# Substitutions in an antibody Fv against profilin

The target is profilin, an actin-binding protein, from Pancrustacea: MSWQDYVDKQLLASKCVTKAAIAGHDGNLWAKSDGFEVSKDELAKLLQGFDSQELLTSSGVTLAGIKYIYLSGTDRVIRAKSAKVGVHCMKTTQTIVVSLYEDPIQPQQAASVVEKLGDYLLTCGY

The starting antibody Fv has these variable domains: VH: QVQLQESGPGLVKPSETLSLTCTVSGGSISDPNYLWGWIRQPPGKGLEWIGSISGSGRTLYNPSLKSRVTISVDTSKNQFSLKMNSMTAADTAVYYCARIIRLTTPSPDGNPVLYIDYWGQGTLVTVSS VL: QSALTQPPSVSGAPGQRVAISCTGSSANIGAGSPVHWYQQLPRTAPKLLIYGNDKRPSGVPDRFSGSQSGTSASLVITGLQPEDEADYFCQSFDFSLTAEVFGTGTKVTVL

The two are predicted to dock like this:
């Protein structure tokens, strides 16, 4: 089993997210969906935003070169949106799970899938 | 070297609450490499996972039991506990506590794995009027 | 309905090979969740036999081996011995349930 299997089989196969990535807190991608090129700088800013939401409320959330307006967050979850595309990200002990979803997928559907995977990773110490 | 010992009543009346405690010796319940779990086995039947807890108190529950189960940890006594409300005859089983090891390699080559490396001896709980 | 299904029983003569299947789904084994195996001797607690699909803890003989393919896993016992007569359970994580799940259990009988 690989980190790519979590992206493909748990996130994308659910049909509740359209793009996804899993990265380490050092900003390196461990797995991603095709064409979802999230940069190290984008991940570093996102990671900082879990602790300091002001960074994201002022500058937004940028993923794969596209800027999303920050909606809400906690120390573990960040939500953002641009037009018909939503963002749901979850931080775990060693990873960050990044996902996009599009209409007609509801925000709660993406949240459920991403956070179930994130909770599993947290249980495993990731 | 680690030992897990279940304690609690062997007989519970229908509709009452089961309360079990697992005492951990030969190791620390706060060790971040481990989770602490409850599993049950009805006589002559298979194993059912009830839930787990970390030393910091983070829980995960079997969704079929979640509405009536609470797992807690007492780090000062090196113990974790199970409460299960609204017991019925179907809840008659041997209840095991368990130590769950996590294989956590901090790298992209790591593989998330959870498995039970030590089981308690088990304690029979009978639900009968 | 159990998320992991095993045959209720298998049997073999001493020295023979037996295999125990653990059939799951795309929500558990097929999602890449590792499979673990436990041996339960009569009137005892289970003990770990195989972890991470195919790894043996110290003290488990090499006649026990595990494998995983697709949505299923298998435990193989070669050189079957009388002391292998026990119940065997697989275990994996189910992402749809967000729960650990055990297989239905297999009784191995040595003839």
């Amino acid at each position: 089993m690989s980190w790519q299997d979590y992206v493909d089989k748990q996130l994308l196969a659910s049909k509740c997210v359209t793009k996804a990535a899993i990265a380490g807190h050092d900003g390196n991608l461990w797995a991603k969906s095709d064409g979802f090129e999230v940069s190290k700088d984008e991940l570093a800013k996102l990671l900082q935003g879990f602790d300091s939401q002001e960074l994201l409320t002022s500058s937004g959330v940028t993923l794969a070169g596209i800027k999303y307006i920050y909606l809400s967050g906690t120390d573990r979850v960040i939500r953002a949106k641009s037009a018909k595309v939503g963002v749901h990200c979850m931080k775990t002990t060693q990873t960050i799970v990044v996902s996009l979803y599009e209409d007609p997928i509801q925000p709660q559907q993406a949240a459920s899938v991403v956070e179930k995977l994130g909770d599993y990773l947290l249980t495993c110490g990731y | 070297q680690v030992q897990l010992q279940e304690s609690g009543p062997g007989l519970v009346k229908p509709s009452e609450t089961l309360s079990l405690t697992c005492t951990v010796s030969g190791g620390s319940i706060s060790d971040p490499n481990y989770l602490w779990g409850w599993i049950r086995q009805p006589p002559g039947k298979g194993l059912e996972w009830i839930g787990s807890i970390s030393g910091s108190g983070r829980t995960l529950y079997n969704p079929s039991l979640k509405s009536r189960v609470t797992i807690s940890v007492d780090t000062s006594k090196n113990q974790f506990s199970l409460k299960m409300n609204s017991m019925t005859a179907a809840d008659t089983a041997v209840y095991y506590c368990a130590r769950i090891i996590r294989l956590t390699t901090p790298s992209p080559d790591g593989n998330p794995v959870l498995y039970i490396d030590y089981w308690g001896q088990g304690t029979l709980v009978t639900v009968s009027s | 309905q159990s998320a992991l299904t095993q045959p209720p029983s298998v049997s073999g003569a001493p020295g023979q090979r037996v295999a125990i299947s653990c059939t799951g789904s795309s929500a558990n084994i097929g999602a890449g969740s590792p499979v673990h195996w436990y041996q339960q001797l009569p009137r005892t607690a289970p003990k770990l036999l195989i972890y991470g699909n195919d790894k043996r803890p110290s003290g488990v003989p090499d006649r026990f081996s595990g494998s995983q393919s697709g949505t299923s896993a298998s435990l193989v016992i070669t050189g079957l011995q009388p002391e292998d007569e026990a119940d065997y359970f697989c275990q994996s994580f189910d992402f749809s349930l967000t729960a650990e799940v055990f297989g239905t259990g297999t009784k191995v009988t040595v003839l």

The site spans an N-terminal helix (W3, D5, Y6, K9, Q10), a C-terminal helix (K116 to C124), the strand residue W30, and the loop residues M1, R76, Q94, G125 and Y126. Target residues have no prefix, while H: and L: mark the binder's heavy and light chains, each numbered sequentially rather than by an antibody scheme. All structures and binding outcomes here are computed predictions, not measurements. Each mutant is made from the current lead, initially the starting Fv, and compared with it.

## 1. H:L60Y

H:L60, in CDR-H2, only grazes the target's T123. What does a larger, aromatic side chain do here?

Binding is predicted to stay about the same, so the lead is unchanged. The tyrosine rests against T123 and H:P112 reaches L121, but H:R58 loses L122 and H:T104 loses G125. The gains and losses plausibly cancel.

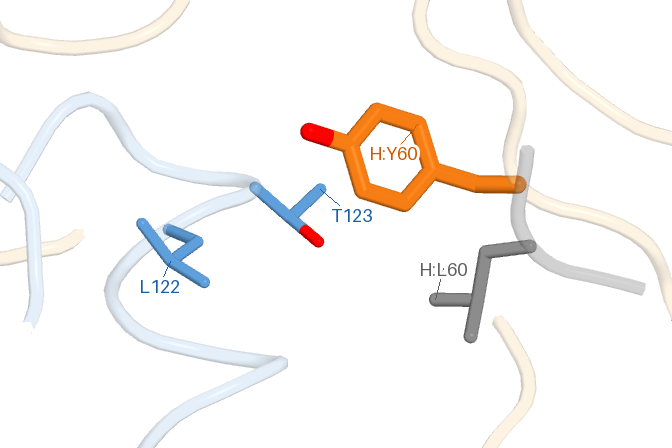
H:L60Y near target L122 and T123, with the old side chain gray, the new one orange and target residues blue, as in all the close-ups. In every panel, a dashed line is a polar contact in that particular model; the text follows the consensus of the predictions, so the two can differ.

## 2. H:L114P

In CDR-H3, H:L114 lies against T123 and C124. How does proline fare in its place?

This mutant is expected to be a weaker binder, and its position on the target is uncertain. Proline has less reach than leucine and restricts the backbone, so it may both uncover the helix end and distort the loop.

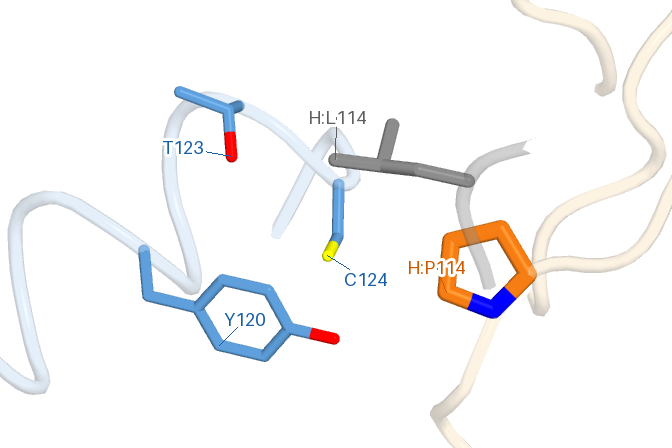
H:L114P with target Y120, T123 and C124.

## 3. H:R102Q

H:R102, in CDR-H3, hydrogen-bonds to the backbone of T123 and touches C124. What follows from substituting glutamine?

The substitution is predicted to impair binding greatly, leaving no reliable arrangement of the complex. The C-terminal end of a helix exposes carbonyl oxygens that suit a long, positively charged donor. Glutamine, shorter and neutral, probably cannot serve them as well.

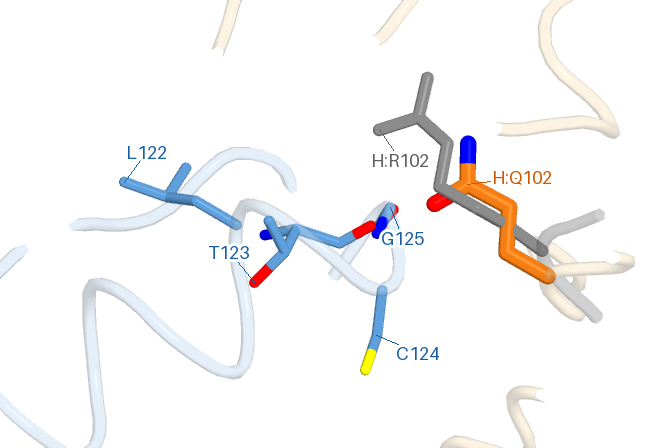
H:R102Q with target L122, T123, C124 and G125.

## 4. H:P108L

H:P108, in CDR-H3, sits against W30 and makes a backbone hydrogen bond to W3. What happens with leucine, another nonpolar residue?

A much weaker binder is expected, with no dependable placement. Proline's ring fits well against aromatic faces and may also hold the backbone in position for W3, so hydrophobicity alone seems insufficient.

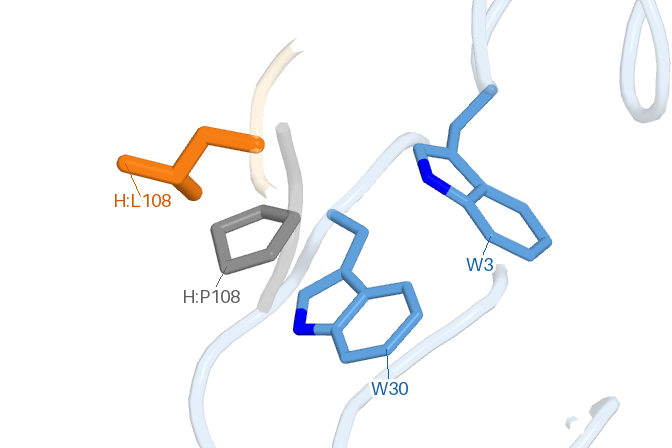
H:P108L, overlaid on the earlier design's pose, with target W3 and W30.

## 5. H:P112V + L:G30L

H:P112, in CDR-H3, nestles among W3, Y6, Y120, C124 and Y126, while L:G30, in CDR-L1, brushes K9. What do the two substitutions do together?

They are predicted to impair binding severely, and the docking becomes uncertain. Removing proline from its aromatic pocket is a plausible cause, but leucine could also crowd the N-terminal helix. Neither substitution is tried alone.

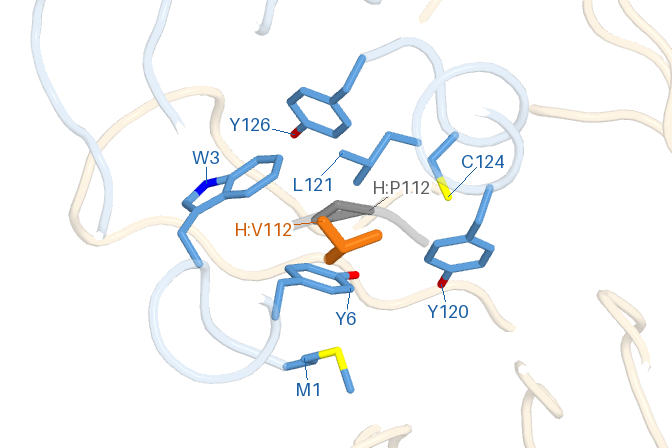
H:P112V with target M1, W3, Y6, Y120, L121, C124 and Y126.

## 6. L:F95H

L:F95, in CDR-L3, contacts Y6, Q10 and Y120, bridging the two helices. How does a histidine ring compare?

The mutant is expected to be a far weaker binder and finds no trustworthy fit. Histidine is smaller and more polar, and is probably costly to bury between these tyrosines.

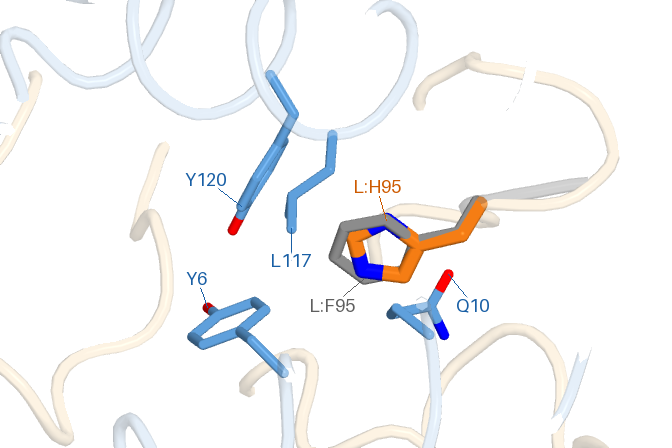
L:F95H, overlaid on the earlier design's pose, with target Y6, Q10, L117 and Y120.

## 7. H:G55Y

H:G55, in CDR-H2, has no consistent contact with profilin. What comes of adding a tyrosine side chain?

H:G55Y is predicted to impair binding, and the complex is no longer well defined. Target contacts do not explain this; the loop may need glycine's small size or backbone freedom.

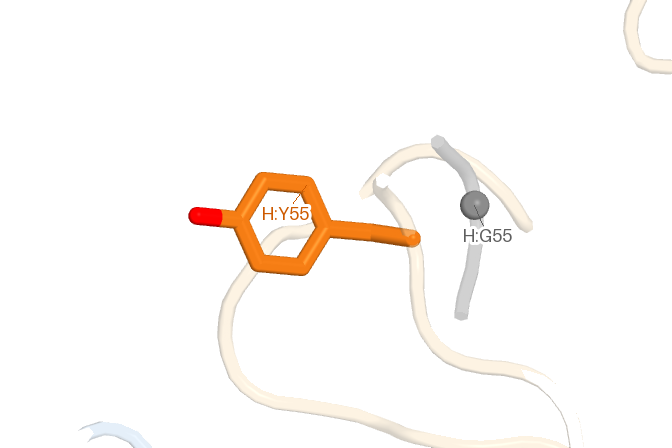
H:G55Y, overlaid on the earlier design's pose, with no target residue close enough to draw.

## 8. H:T104I

H:T104, in CDR-H3, rests on G125. What is the effect of the more hydrophobic isoleucine?

Predicted binding is essentially unchanged, and the lead stays. Isoleucine keeps the G125 contact and H:N111 gains a hydrogen bond to the backbone of M1, while H:P112 loses Y120 and H:L114 loses T123. A glycine surface probably offers little for extra hydrocarbon to grip.

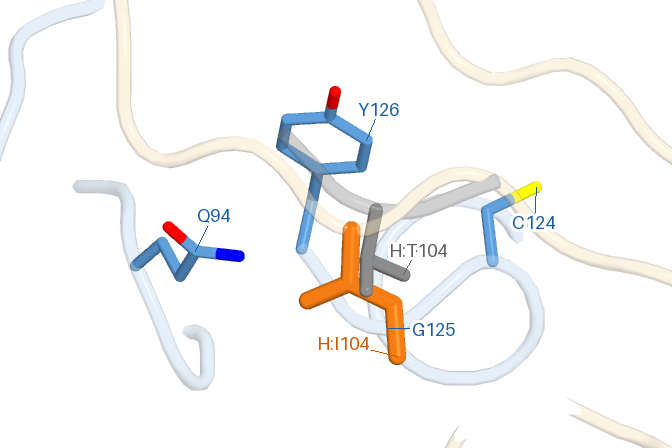
H:T104I with target Q94, C124, G125 and Y126.

## 9. H:L35T

H:L35, in CDR-H1, leans on T123. What does threonine do there?

The result is expected to be a weaker binder, with its orientation in doubt. The shorter, more polar side chain may fall short of T123 or support the neighboring loops less well.

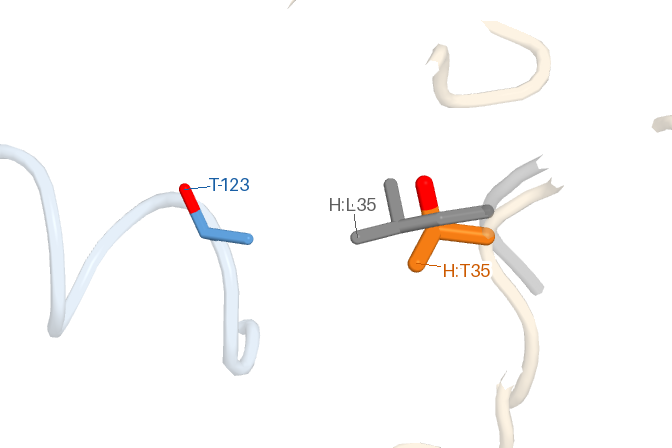
H:L35T with target T123.

## 10. H:L103Y

H:L103, in CDR-H3, makes only glancing contact with Y126. How does tyrosine change matters?

It is predicted to improve binding, and this mutant becomes the current lead. H:Y103 settles against Y126, H:R102 adds a hydrogen bond to the backbone of L122, and H:L114 reaches Y120, although H:T104 loses G125. The broad ring likely covers the terminal tyrosine better and helps seat the loop.

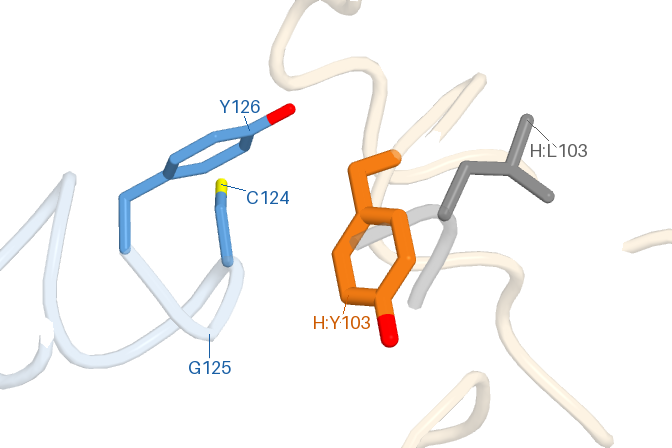
H:L103Y with target C124, G125 and Y126.

## 11. L:F93Y

L:F93, in CDR-L3, lies against Y120. What difference does a hydroxyl on the ring make?

The mutant is expected to be a stronger binder and takes over as the current lead. L:Y93 keeps the Y120 contact and L:F95 gains L117, while H:R58 loses its salt bridge to D119. No target hydrogen bond appears for the hydroxyl, so the contacts give no clear reason for the gain.

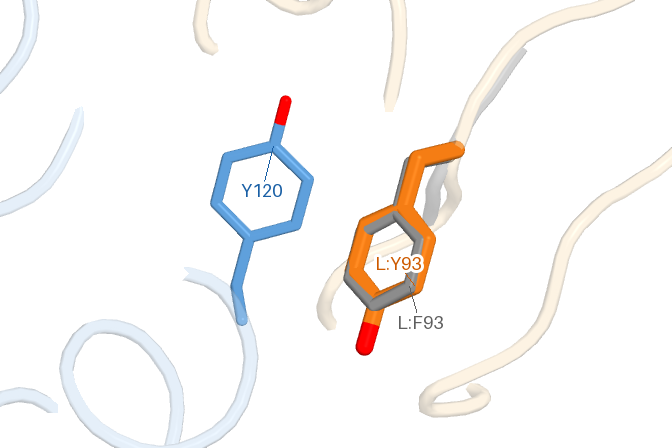
L:F93Y with target Y120.

## 12. H:S107G

H:S107, in CDR-H3, skims Q94 and Y126. What happens when its side chain is removed?

This substitution is predicted to improve binding and is carried forward. H:G107 makes a backbone hydrogen bond to Q94, though L:F95 slips off L117. Glycine probably lets the loop bend or approach closely enough to form that bond.

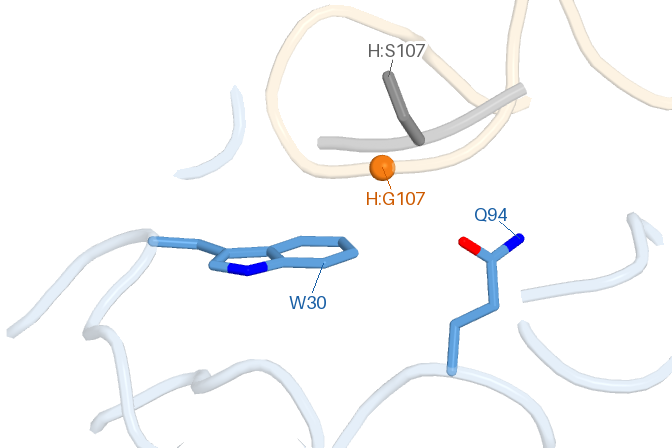
H:S107G with target W30 and Q94.

## 13. H:R58Q

In the current lead, H:R58 of CDR-H2 touches L122. At the start it also paired with D119 and lay near the like-charged R76. What does neutral glutamine do?

The mutant is expected to bind about as well, and the lead is retained. H:Q58 has no lasting target contact. With the salt bridge already gone, arginine seems to contribute little overall.

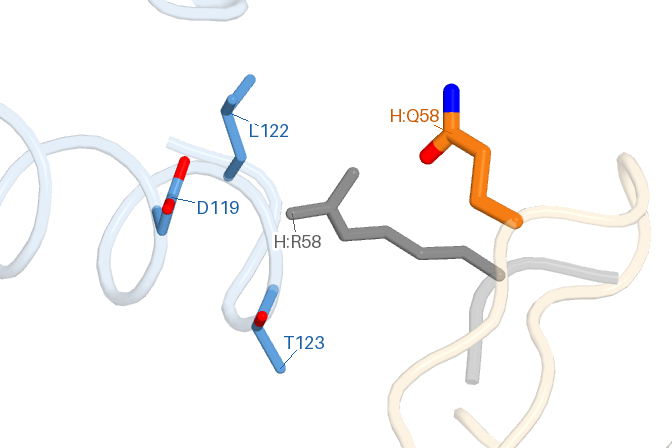
H:R58Q with target D119, L122 and T123.

## 14. H:G107S + H:N111K

In CDR-H3, H:G107 makes a backbone hydrogen bond to Q94, and H:N111 makes one to Y126. How do serine and lysine fare together?

The pair is predicted to impair binding. H:K111 keeps the backbone bond to Y126, while H:S107 bonds to Y126 instead of Q94. Mutant 12 suggests that restoring serine accounts for at least part of the loss; lysine's share is unknown.

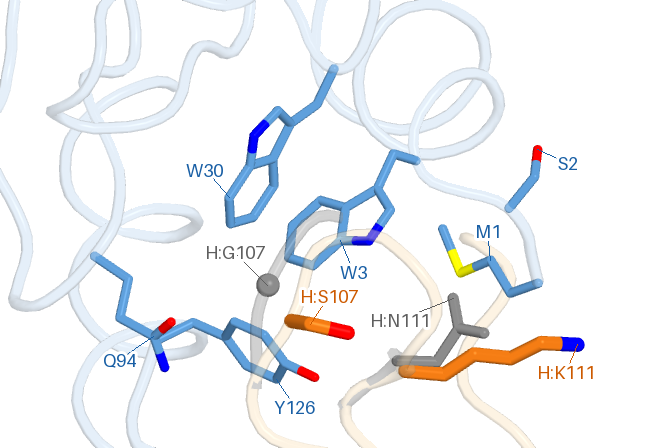
H:G107S + H:N111K with target M1, S2, W3, W30, Q94 and Y126.

## 15. H:G107V + L:G30T

H:G107 bonds to Q94 through its backbone, and L:G30 is just within reach of K9. What do β-branched residues at both positions bring?

A weaker binder is expected. H:V107 loses the Q94 bond and only grazes Y126. Meanwhile L:T30 hydrogen-bonds to Q10, L:A31 meets D5 and K9, and L:G32 makes a backbone hydrogen bond to Y6. Losing glycine at H:107 may outweigh these additions, consistent with the serine results, though the two effects are not separated.

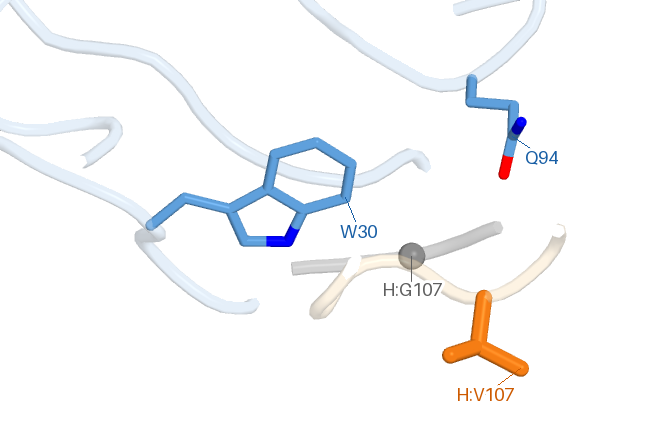
H:G107V with target W30 and Q94.

## 16. H:N111Y + L:G32V

H:N111 makes a backbone hydrogen bond to Y126, and L:G32, in CDR-L1, lightly touches M1 and K9. What results from enlarging both?

Together they are predicted to improve binding, giving a new lead. H:Y111 keeps the Y126 bond and lies against M1, while L:V32 fits against M1, D5, Y6 and K9. L:P34 also reaches M1, and L:F95 regains L117. Better coverage of the target's N-terminus is the likely reason, but neither substitution can be credited alone.

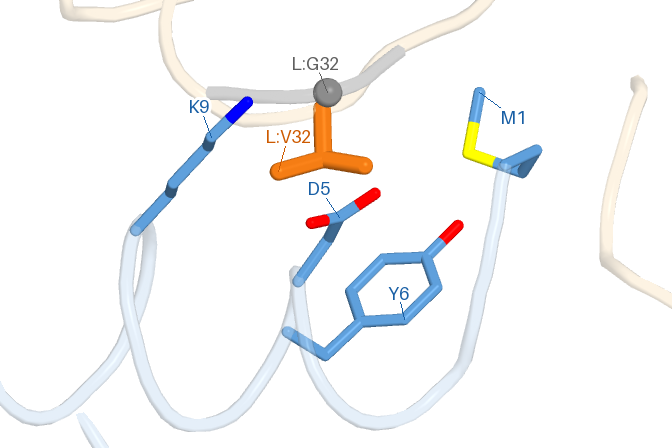
L:G32V with target M1, D5, Y6 and K9.

## The final design and the target's preferences

The best design overall is mutant 16, carrying H:L103Y + H:S107G + H:N111Y + L:G32V + L:F93Y: VH: QVQLQESGPGLVKPSETLSLTCTVSGGSISDPNYLWGWIRQPPGKGLEWIGSISGSGRTLYNPSLKSRVTISVDTSKNQFSLKMNSMTAADTAVYYCARIIRYTTPGPDGYPVLYIDYWGQGTLVTVSS VL: QSALTQPPSVSGAPGQRVAISCTGSSANIGAVSPVHWYQQLPRTAPKLLIYGNDKRPSGVPDRFSGSQSGTSASLVITGLQPEDEADYFCQSYDFSLTAEVFGTGTKVTVL

It is expected to be a much stronger binder than the starting Fv, and its interface is modelled with confidence.

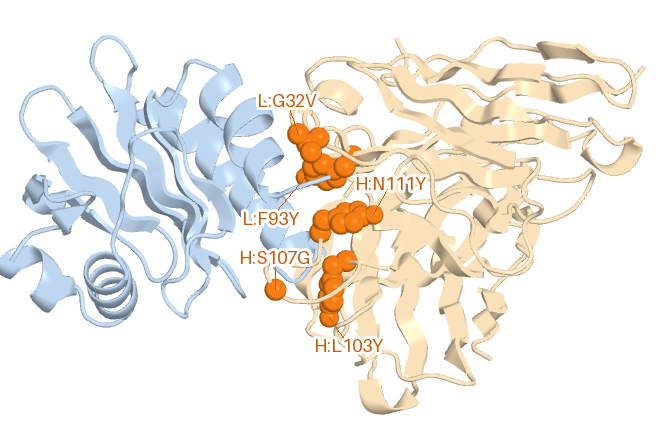
The final complex, with the target pale blue, the binder pale orange and side chains that differ from the start as orange spheres.

The predictions favor a binder whose CDR-H3 fits the target's aromatic residues closely, with proline at H:108 against W30 and probably at H:112 in the pocket around W3, Y6, Y120 and Y126. The end of the C-terminal helix suits arginine at H:102 for its backbone carbonyls and leucine at H:114 for its side chains. Aromatic rings are favored at H:103 (tyrosine, on Y126), L:93 (tyrosine, on Y120) and L:95 (phenylalanine, between the helices). Glycine at H:107 allows the backbone bond to Q94, and H:Y111 with L:V32, as a pair, covers the region around M1.

The predictions disfavor replacing those prolines, neutralizing H:R102 with glutamine, and putting histidine at L:95, proline at H:114, threonine at H:35, tyrosine at H:55 or a side chain at H:107. The substitutions tried at H:58, H:60 and H:104 make little predicted difference.